# Reshaping a nanobody against a DinB superfamily protein

The starting design is a nanobody (VHH) modelled against a patch of helices and loops on a DinB superfamily protein from Planctomycetia. Every structure and binding effect described here is computed, not measured.

Target sequence: MSWNSQQFILEDLNLVHRYTLDMLSHVEDGLWFKQPQPGINTIAWQVGHIALVRYRLCLGLVRGESAGDSQLLPIAEYSRMFGKGSMPAKDPVAEYPSAGELRESLLAVHRQVMEEVPQLAESVLAEPCNITHPLFSTKGQAMRFCSKHEMLHVGQIGLLRRLLHCEIIR

Starting nanobody: QVQLVESGGGLVQAGGSLRLSCAASGFTFSEYRMAWYRQAPGKEREWVAAISSVRSITKYADSVKGRFTISRDNAKNTVYLQMNSLKPEDTAVYYCYVGLQNEYWGQGTQVTVSA

Folding the sequences together gives this model.
């Protein structure tokens, strides 16, 4: 078996996706919306952010936004609520999507990435991104960064679980 | 310019039903969650229900669960609130809400539930 960039990208994305789901397991839905301290992002925010960034780095940045993408997650809404620089909601229970909706967005984006990334020509991975970013310049590098970015937020979820007195998993 | 226009309020006896509508314009309605809030005299505005843009997932405040149903029609840019088994404590001005870069509210529609 020969290894290629798509295979490594997919393996890393699947690994971190399982870790994200594991860290969300045993967290009651209500706890997704509790701030352990004022100004600290909630678990709900972390999940919305992970879903949004995976969409951007593995789908939107790679092939552009397509008409069906709004069925994966409400892109404009998630960009406002969960994007870089977004303000924490004053009333997360009222303002954020439900835990179930956030979970479905996370799952839907991952399923779409698992369908599209294997179909990419290797030459696409070498193409420059249409954005400027300090940590990547090609589409392939952006997809590789996606799993590292998500692992950072998995660690933040782990801290939030401890601050909310959830069972330690890892 | 974002506009939200509520209608369907009125006077109803306890146990009755009303259906509120909110016509939306000035933004891409199908991409944003919509919500209903209400404000009773002398009280702070409180959240009632919300509906997501994707998959139309609904949420309700505990005080209205099982009695109220939120729905949306993206073709008509309209969100609805079906209110059944109304109680006098449901008396309030009901507001449609969307959160974009700013918070946007409708003018409100009065619902009065008599004993």
């Amino acid at each position: 078996m020969s290894w290629n960039s798509q295979q490594f990208i997919l393996e890393d994305l699947n690994l971190v996706h399982r870790y994200t789901l594991d860290m969300l397991s045993h967290v009651e839905d209500g706890l997704w919306f509790k701030q352990p301290q004022p100004g600290i992002n909630t678990i709900a925010w972390q999940v919305g952010h992970i879903a949004l960034v995976r969409y951007r780095l593995c789908l939107g940045l790679v092939r552009g936004e397509s008409a069906g993408d709004s069925q994966l997650l409400p892109i404009a809404e998630y960009s406002r609520m969960f994007g870089k620089g977004s303000m924490p909601a004053k009333d997360p229970v009222a303002e954020y999507p439900s835990a179930g909706e956030l979970r479905e967005s996370l799952l839907a984006v991952h399923r779409q990435v698992m369908e599209e990334v294997p179909q990419l020509a290797e030459s696409v991975l070498a193409e420059p991104c249409n954005i400027t970013h300090p940590l990547f310049s090609t589409k392939g590098q952006a997809m590789r960064f996606c799993s590292k970015h998500e692992m950072l937020h998995v660690g933040q979820i782990g801290l939030l679980r401890r601050l909310l007195h959830c069972e330690i998993i890892r | 310019q974002v506009q939200l226009v509520e209608s369907g309020g009125g006077l109803v006896q306890a146990g009755g039903s009303l259906r509120l509508s909110c016509a939306a314009s000035g933004f891409t309605f199908s991409e944003y969650r919509m919500a209903w809030y209400r404000q009773a005299p002398g009280k702070e505005r409180e959240w009632v229900a919300a509906i997501s843009s994707v998959r139309s997932i609904t949420k309700y405040a505990d005080s209205v669960k099982g009695r109220f149903t939120i729905s949306r029609d993206n073709a008509k840019n309209t969100v609805y609130l079906q209110m059944n088994s109304l109680k006098p404590e449901d008396t309030a001005v009901y507001y449609c809400y969307v959160g974009l870069q700013n918070e946007y509210w409708g003018q409100g529609t009065q619902v009065t539930v008599s004993a």

Residues are numbered sequentially along each chain, not by an antibody scheme. In CDR1, Tyr32 and Arg33 lie against target Glu77, and Arg33 forms a salt bridge with target Glu101. CDR2 spreads from target Gln71 across Glu101 to Val93 and Tyr96, while framework Trp47 rests on target Ala94. The CDR3 backbone hydrogen-bonds to target Arg80.

Each mutant is built from the best design so far, called the parent, and compared with it.

## 1. Tyr32→Lys

The binder's Tyr32 rests against target Ala76 and Glu77. For the lysine mutant, the predicted strength of binding shrinks sharply. No reliable binding pose emerges. Lysine might seem a match for the glutamate, but its flexible chain probably cannot replace the ring's packing.

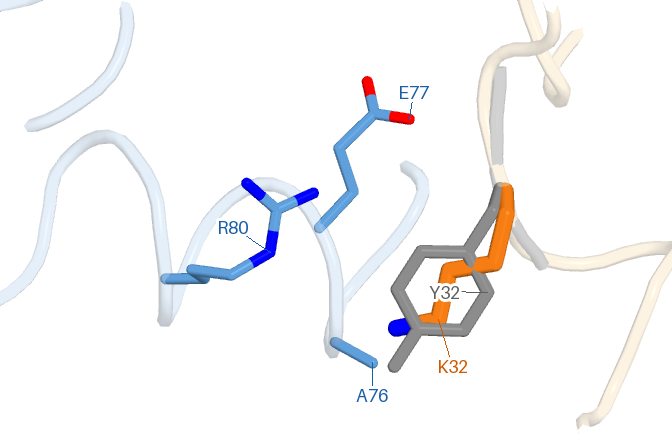
Tyr32→Lys laid onto the parent's pose, with the old side chain gray, the new one orange, and target Ala76, Glu77 and Arg80 blue. Only one of the repeated predictions is pictured each time, with dashes for its possible hydrogen bonds; the text follows the consensus of the predictions, so the two can differ.

## 2. Ser52→Ile

Ser52 in CDR2 sits against target Glu101. With Ser52→Ile, modelled binding comes out far weaker than for the parent. The nanobody has no clear placement, perhaps because a branched, nonpolar side chain crowds the charged glutamate.

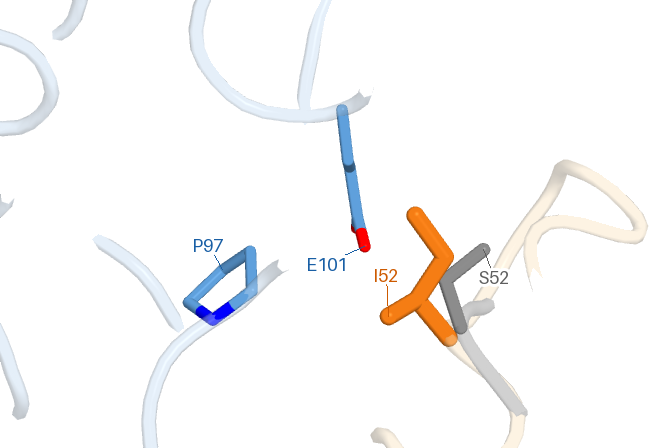
Ser52→Ile laid onto the parent's pose, beside target Pro97 and Glu101.

## 3. Arg33→Lys + Leu100→Ile

Binder Arg33 links target Glu77 and Glu101, and the backbone of binder Leu100 bonds to target Arg80. According to the prediction, these swaps make the binder much worse at holding the target. Both are conservative, yet the pose becomes uncertain, and this mutant alone cannot show which is responsible.

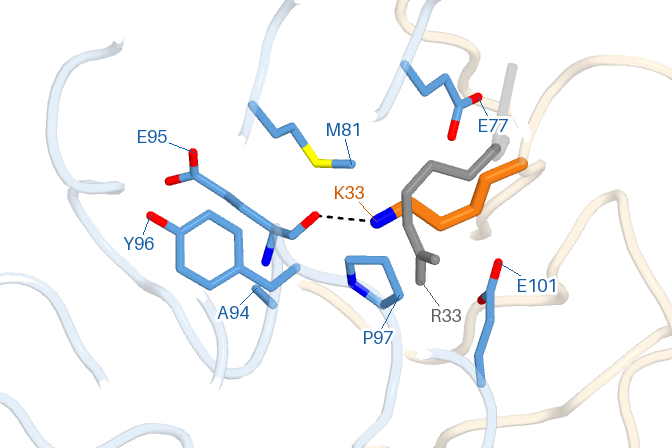
Arg33→Lys among target residues including Glu77, Tyr96, Pro97 and Glu101.

## 4. Val54→Gln

Val54 in CDR2 nestles against target Gln71, Leu73 and Pro74. For the glutamine mutant, computed binding strength falls steeply. No dependable pose is found. The leucine and proline form a nonpolar surface that probably suits a polar amide poorly.

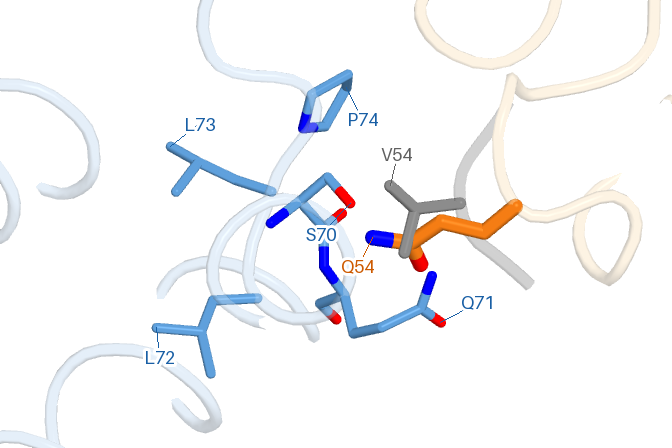
Val54→Gln laid onto the parent's pose, along target Ser70 through Pro74.

## 5. Gly99→Ala

Gly99 in CDR3 makes a backbone hydrogen bond to target Arg80. With Gly99→Ala, predicted binding comes out about equal to the parent's, and the swap is not kept. Alanine only grazes that arginine, which suggests that the hydrogen bond is dispensable.

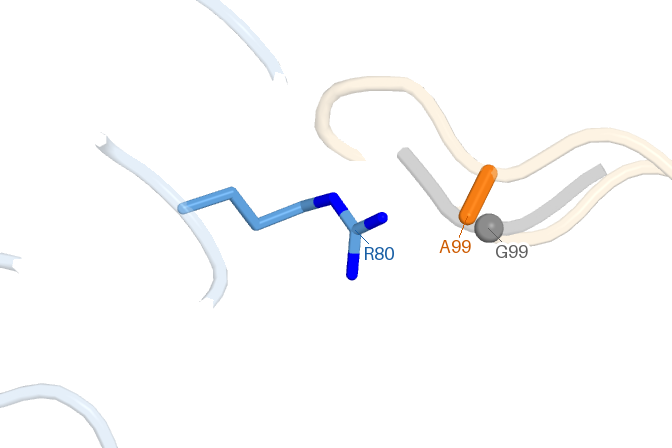
Gly99→Ala beside target Arg80.

## 6. Ser52→Phe

An aromatic ring replaces the binder's small serine next to target Glu101. The prediction is that Ser52→Phe leaves the binder far less able to hold the target. As with isoleucine, no convincing pose remains, pointing to little tolerance for nonpolar bulk here.

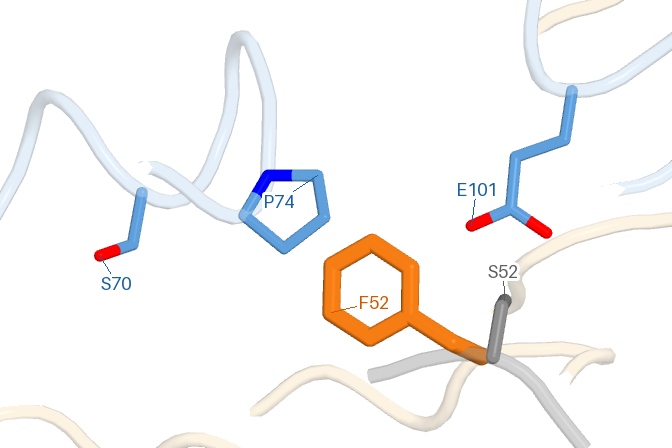
Ser52→Phe with target Ser70, Pro74 and Glu101.

## 7. Glu31→Lys + Val54→Leu

Binder Glu31 skims target Pro74, Ala76 and Glu77, while binder Val54 lies on target Gln71, Leu73 and Pro74. For this double mutant, expected binding strength drops greatly. Without a trustworthy pose, the contacts offer no explanation. The charge reversal, the longer leucine or both could be at fault.

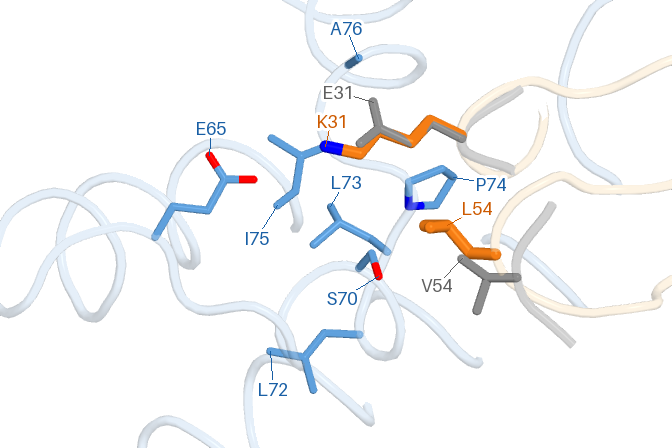
Glu31→Lys + Val54→Leu laid onto the parent's pose, near target Glu65, Ser70 and Leu72 through Ala76.

## 8. Arg33→Lys

This time the binder's arginine, which touches target Glu77 and pairs with target Glu101, changes alone. With Arg33→Lys, computed binding comes out much weaker than for the parent. The pose is again unresolved, so this swap suffices to account for mutant 3. Positive charge is apparently not enough: arginine's reach and its flat, hydrogen-bonding tip probably matter too.

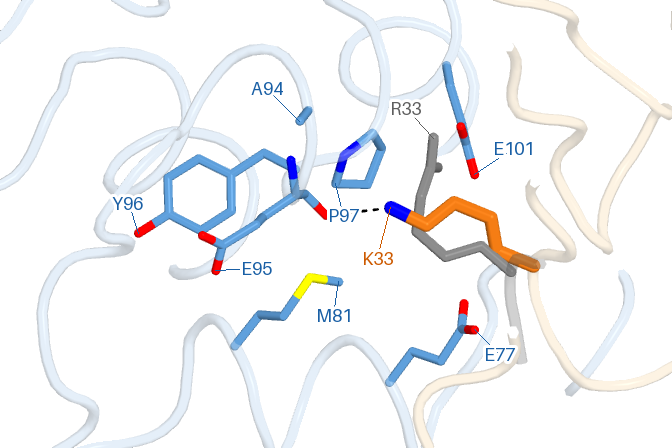
Arg33→Lys with target Glu77, Met81, Ala94 through Pro97, and Glu101.

## 9. Glu103→Ser

Glu103 in CDR3 places its negative charge near target Glu95. According to the prediction, Glu103→Ser makes the binder better at holding the target, and this mutant becomes the parent.

Serine makes no lasting contact itself, but binder Arg33 gains packing against target Pro97, and binder Ser53 against target Glu77. Removing an acid from the vicinity of an acidic surface plausibly eases repulsion and lets the loops settle.

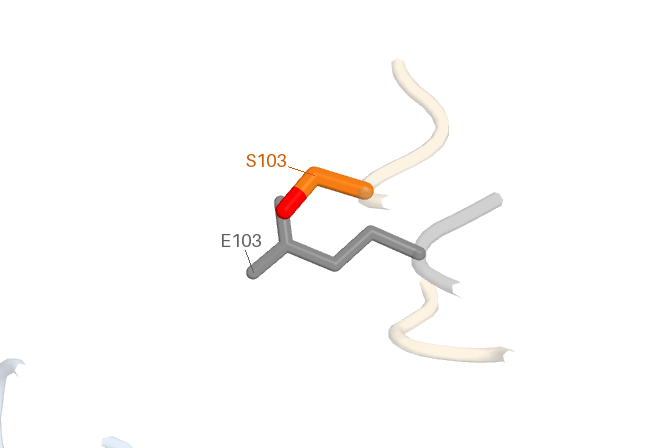
Glu103→Ser, with no target residue near enough to draw.

## 10. Ile57→Ala + Ser103→Glu

Ile57 in CDR2 leans on target Glu101, while binder Ser103 has no regular partner. For this mutant, the modelled strength of binding shrinks, so neither swap is kept.

Ala57 still touches the same glutamate, and the restored Glu103 makes no stable contact. Binder Arg33 and Ser52 gain hydrogen bonds, but binder Glu31 and Tyr32 let go of target Arg80. Either the returning charge or the smaller side chain could explain the loss.

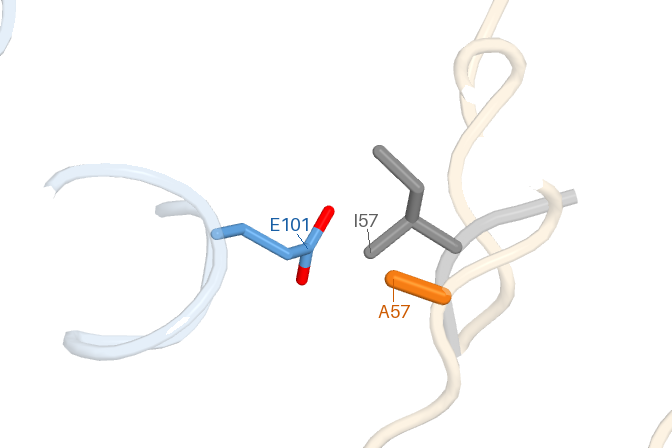
Ile57→Ala beside target Glu101.

## 11. Ile57→Tyr

The binder's Ile57, still resting on target Glu101, now becomes aromatic. With Ile57→Tyr, predicted binding comes out stronger than for the parent, and the swap is carried forward alongside Ser103.

Tyrosine covers both target Glu101 and Glu104, about one helical turn apart. Its broad ring likely offers more packing surface, while its hydroxyl is compatible with the polar surroundings.

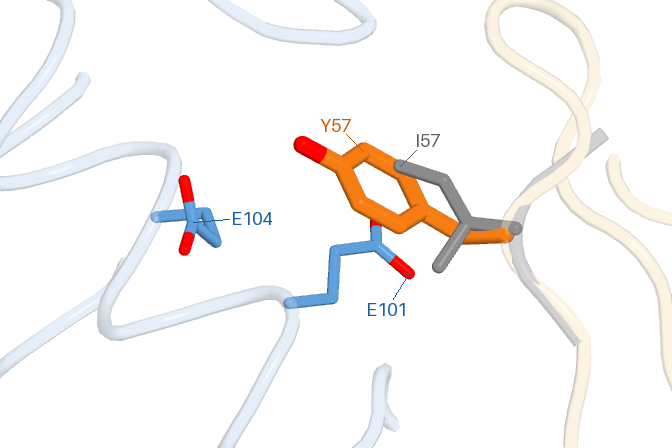
Ile57→Tyr with target Glu101 and Glu104.

## 12. Tyr32→Gln + Ser53→Asn

In this parent, binder Tyr32 lies against target Arg80, and binder Ser53 hydrogen-bonds to target Glu77 through both backbone and side chain. By the prediction, the pair makes the binder far worse at holding the target.

Gln32 finds no steady partner, and Asn53 merely brushes target Pro74. Binder Glu31 also loses its hold on target Ala76 and Arg80. Contacts gained by binder Arg55, Tyr57 and Gly99 apparently cannot offset these losses, though neither swap can be blamed alone.

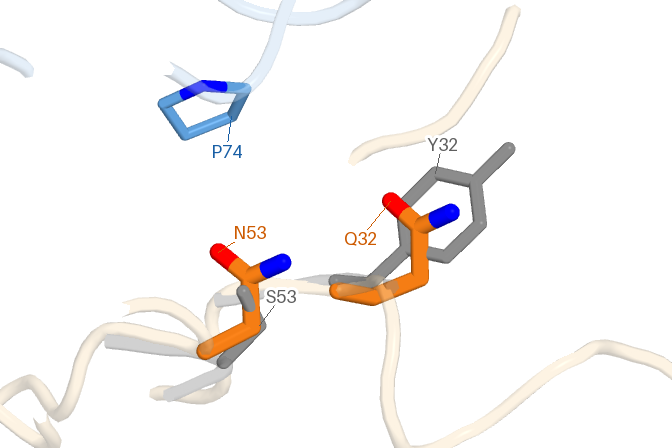
Tyr32→Gln + Ser53→Asn near target Pro74, with the parent laid onto the mutant's pose.

## 13. Tyr32→Trp + Tyr57→Asn

Binder Tyr32 contacts target Arg80, and binder Tyr57 spans target Glu101 and Glu104. For the mutant replacing both, computed binding strength declines sharply.

Trp32 lies on target Ala76 and Glu77, while Asn57 touches target Glu101 and hydrogen-bonds to Glu104. Binder Arg55 even gains a salt bridge to that same Glu104. These reasonable contacts do not explain the drop. The missing ring at position 57 may contribute, as may backbone hydrogen bonds lost by binder Glu31 and Ser53.

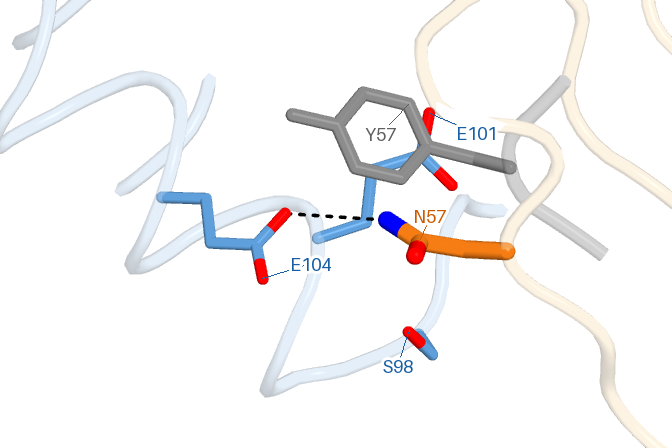
Tyr57→Asn with target Ser98, Glu101 and Glu104.

## 14. Val54→Ile + Gly99→Arg

In the parent, Val54 touches target Pro74, and Gly99 has no consistent contact. With both swaps, modelled binding comes out stronger, and the mutant becomes the parent.

Ile54 fits against target Gln71 and Leu73, and Arg99 lies along target Arg80 despite their like charges. Binder Arg55 gains a salt bridge to target Glu104, and binder Trp47 reaches target Val93, while binder Glu31 and Tyr32 release target Arg80. Better nonpolar packing or added positive charge near an acidic site could be helping, but the swaps' contributions cannot be separated.

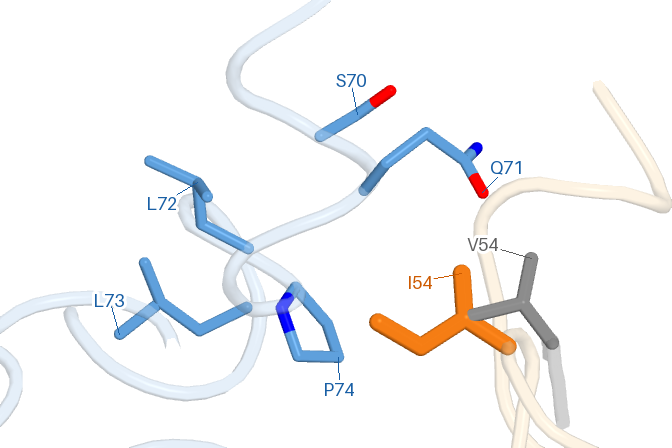
Val54→Ile along target Ser70 through Pro74, with the parent laid onto the mutant's pose.

## 15. Ser52→Leu

Binder Ser52 still sits against target Glu101. According to the prediction, Ser52→Leu makes the binder much poorer at holding the target, and the swap is dropped. Like isoleucine and phenylalanine, leucine leaves no well-defined pose, reinforcing the inference that this spot is too tight or too polar for a large hydrophobic group.

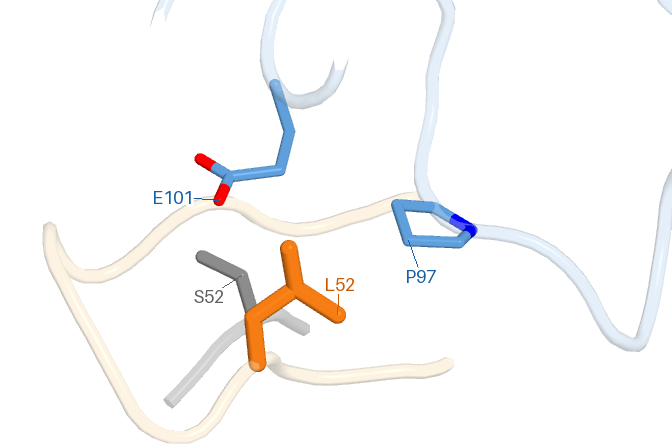
Ser52→Leu beside target Pro97 and Glu101.

## The resulting design

The best design is mutant 14, carrying Val54→Ile + Ile57→Tyr + Gly99→Arg + Glu103→Ser. It is predicted to bind far better than the starting nanobody, with a confidently modelled interface.

Final sequence: QVQLVESGGGLVQAGGSLRLSCAASGFTFSEYRMAWYRQAPGKEREWVAAISSIRSYTKYADSVKGRFTISRDNAKNTVYLQMNSLKPEDTAVYYCYVRLQNSYWGQGTQVTVSA

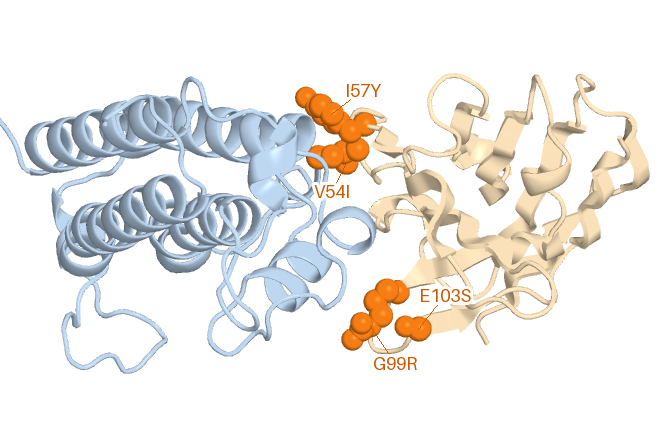
The whole final complex, with the target pale blue, the binder pale orange and the side chains that differ from the start as orange spheres.

## What this target wants

The predictions favor a binder built around the target's acidic Glu77, Glu101 and Glu104. On the binder, that means arginines at 33 and 55 for salt bridges, a small serine at 52, and tyrosines at 32 and 57 for packing. A branched, nonpolar valine or isoleucine at 54 suits the surface around target Leu73. Binder Trp47 and Lys59, never varied, hold the stretch from target Val93 to Ser98. CDR3 appears more forgiving: position 99 accepts alanine and, alongside Ile54, arginine, while neutral serine is favored over glutamate at 103.

The predictions argue against hydrophobic bulk at binder position 52, lysine at 32 or 33, and glutamine at 54. They also discourage bringing a negative charge close to target Glu95.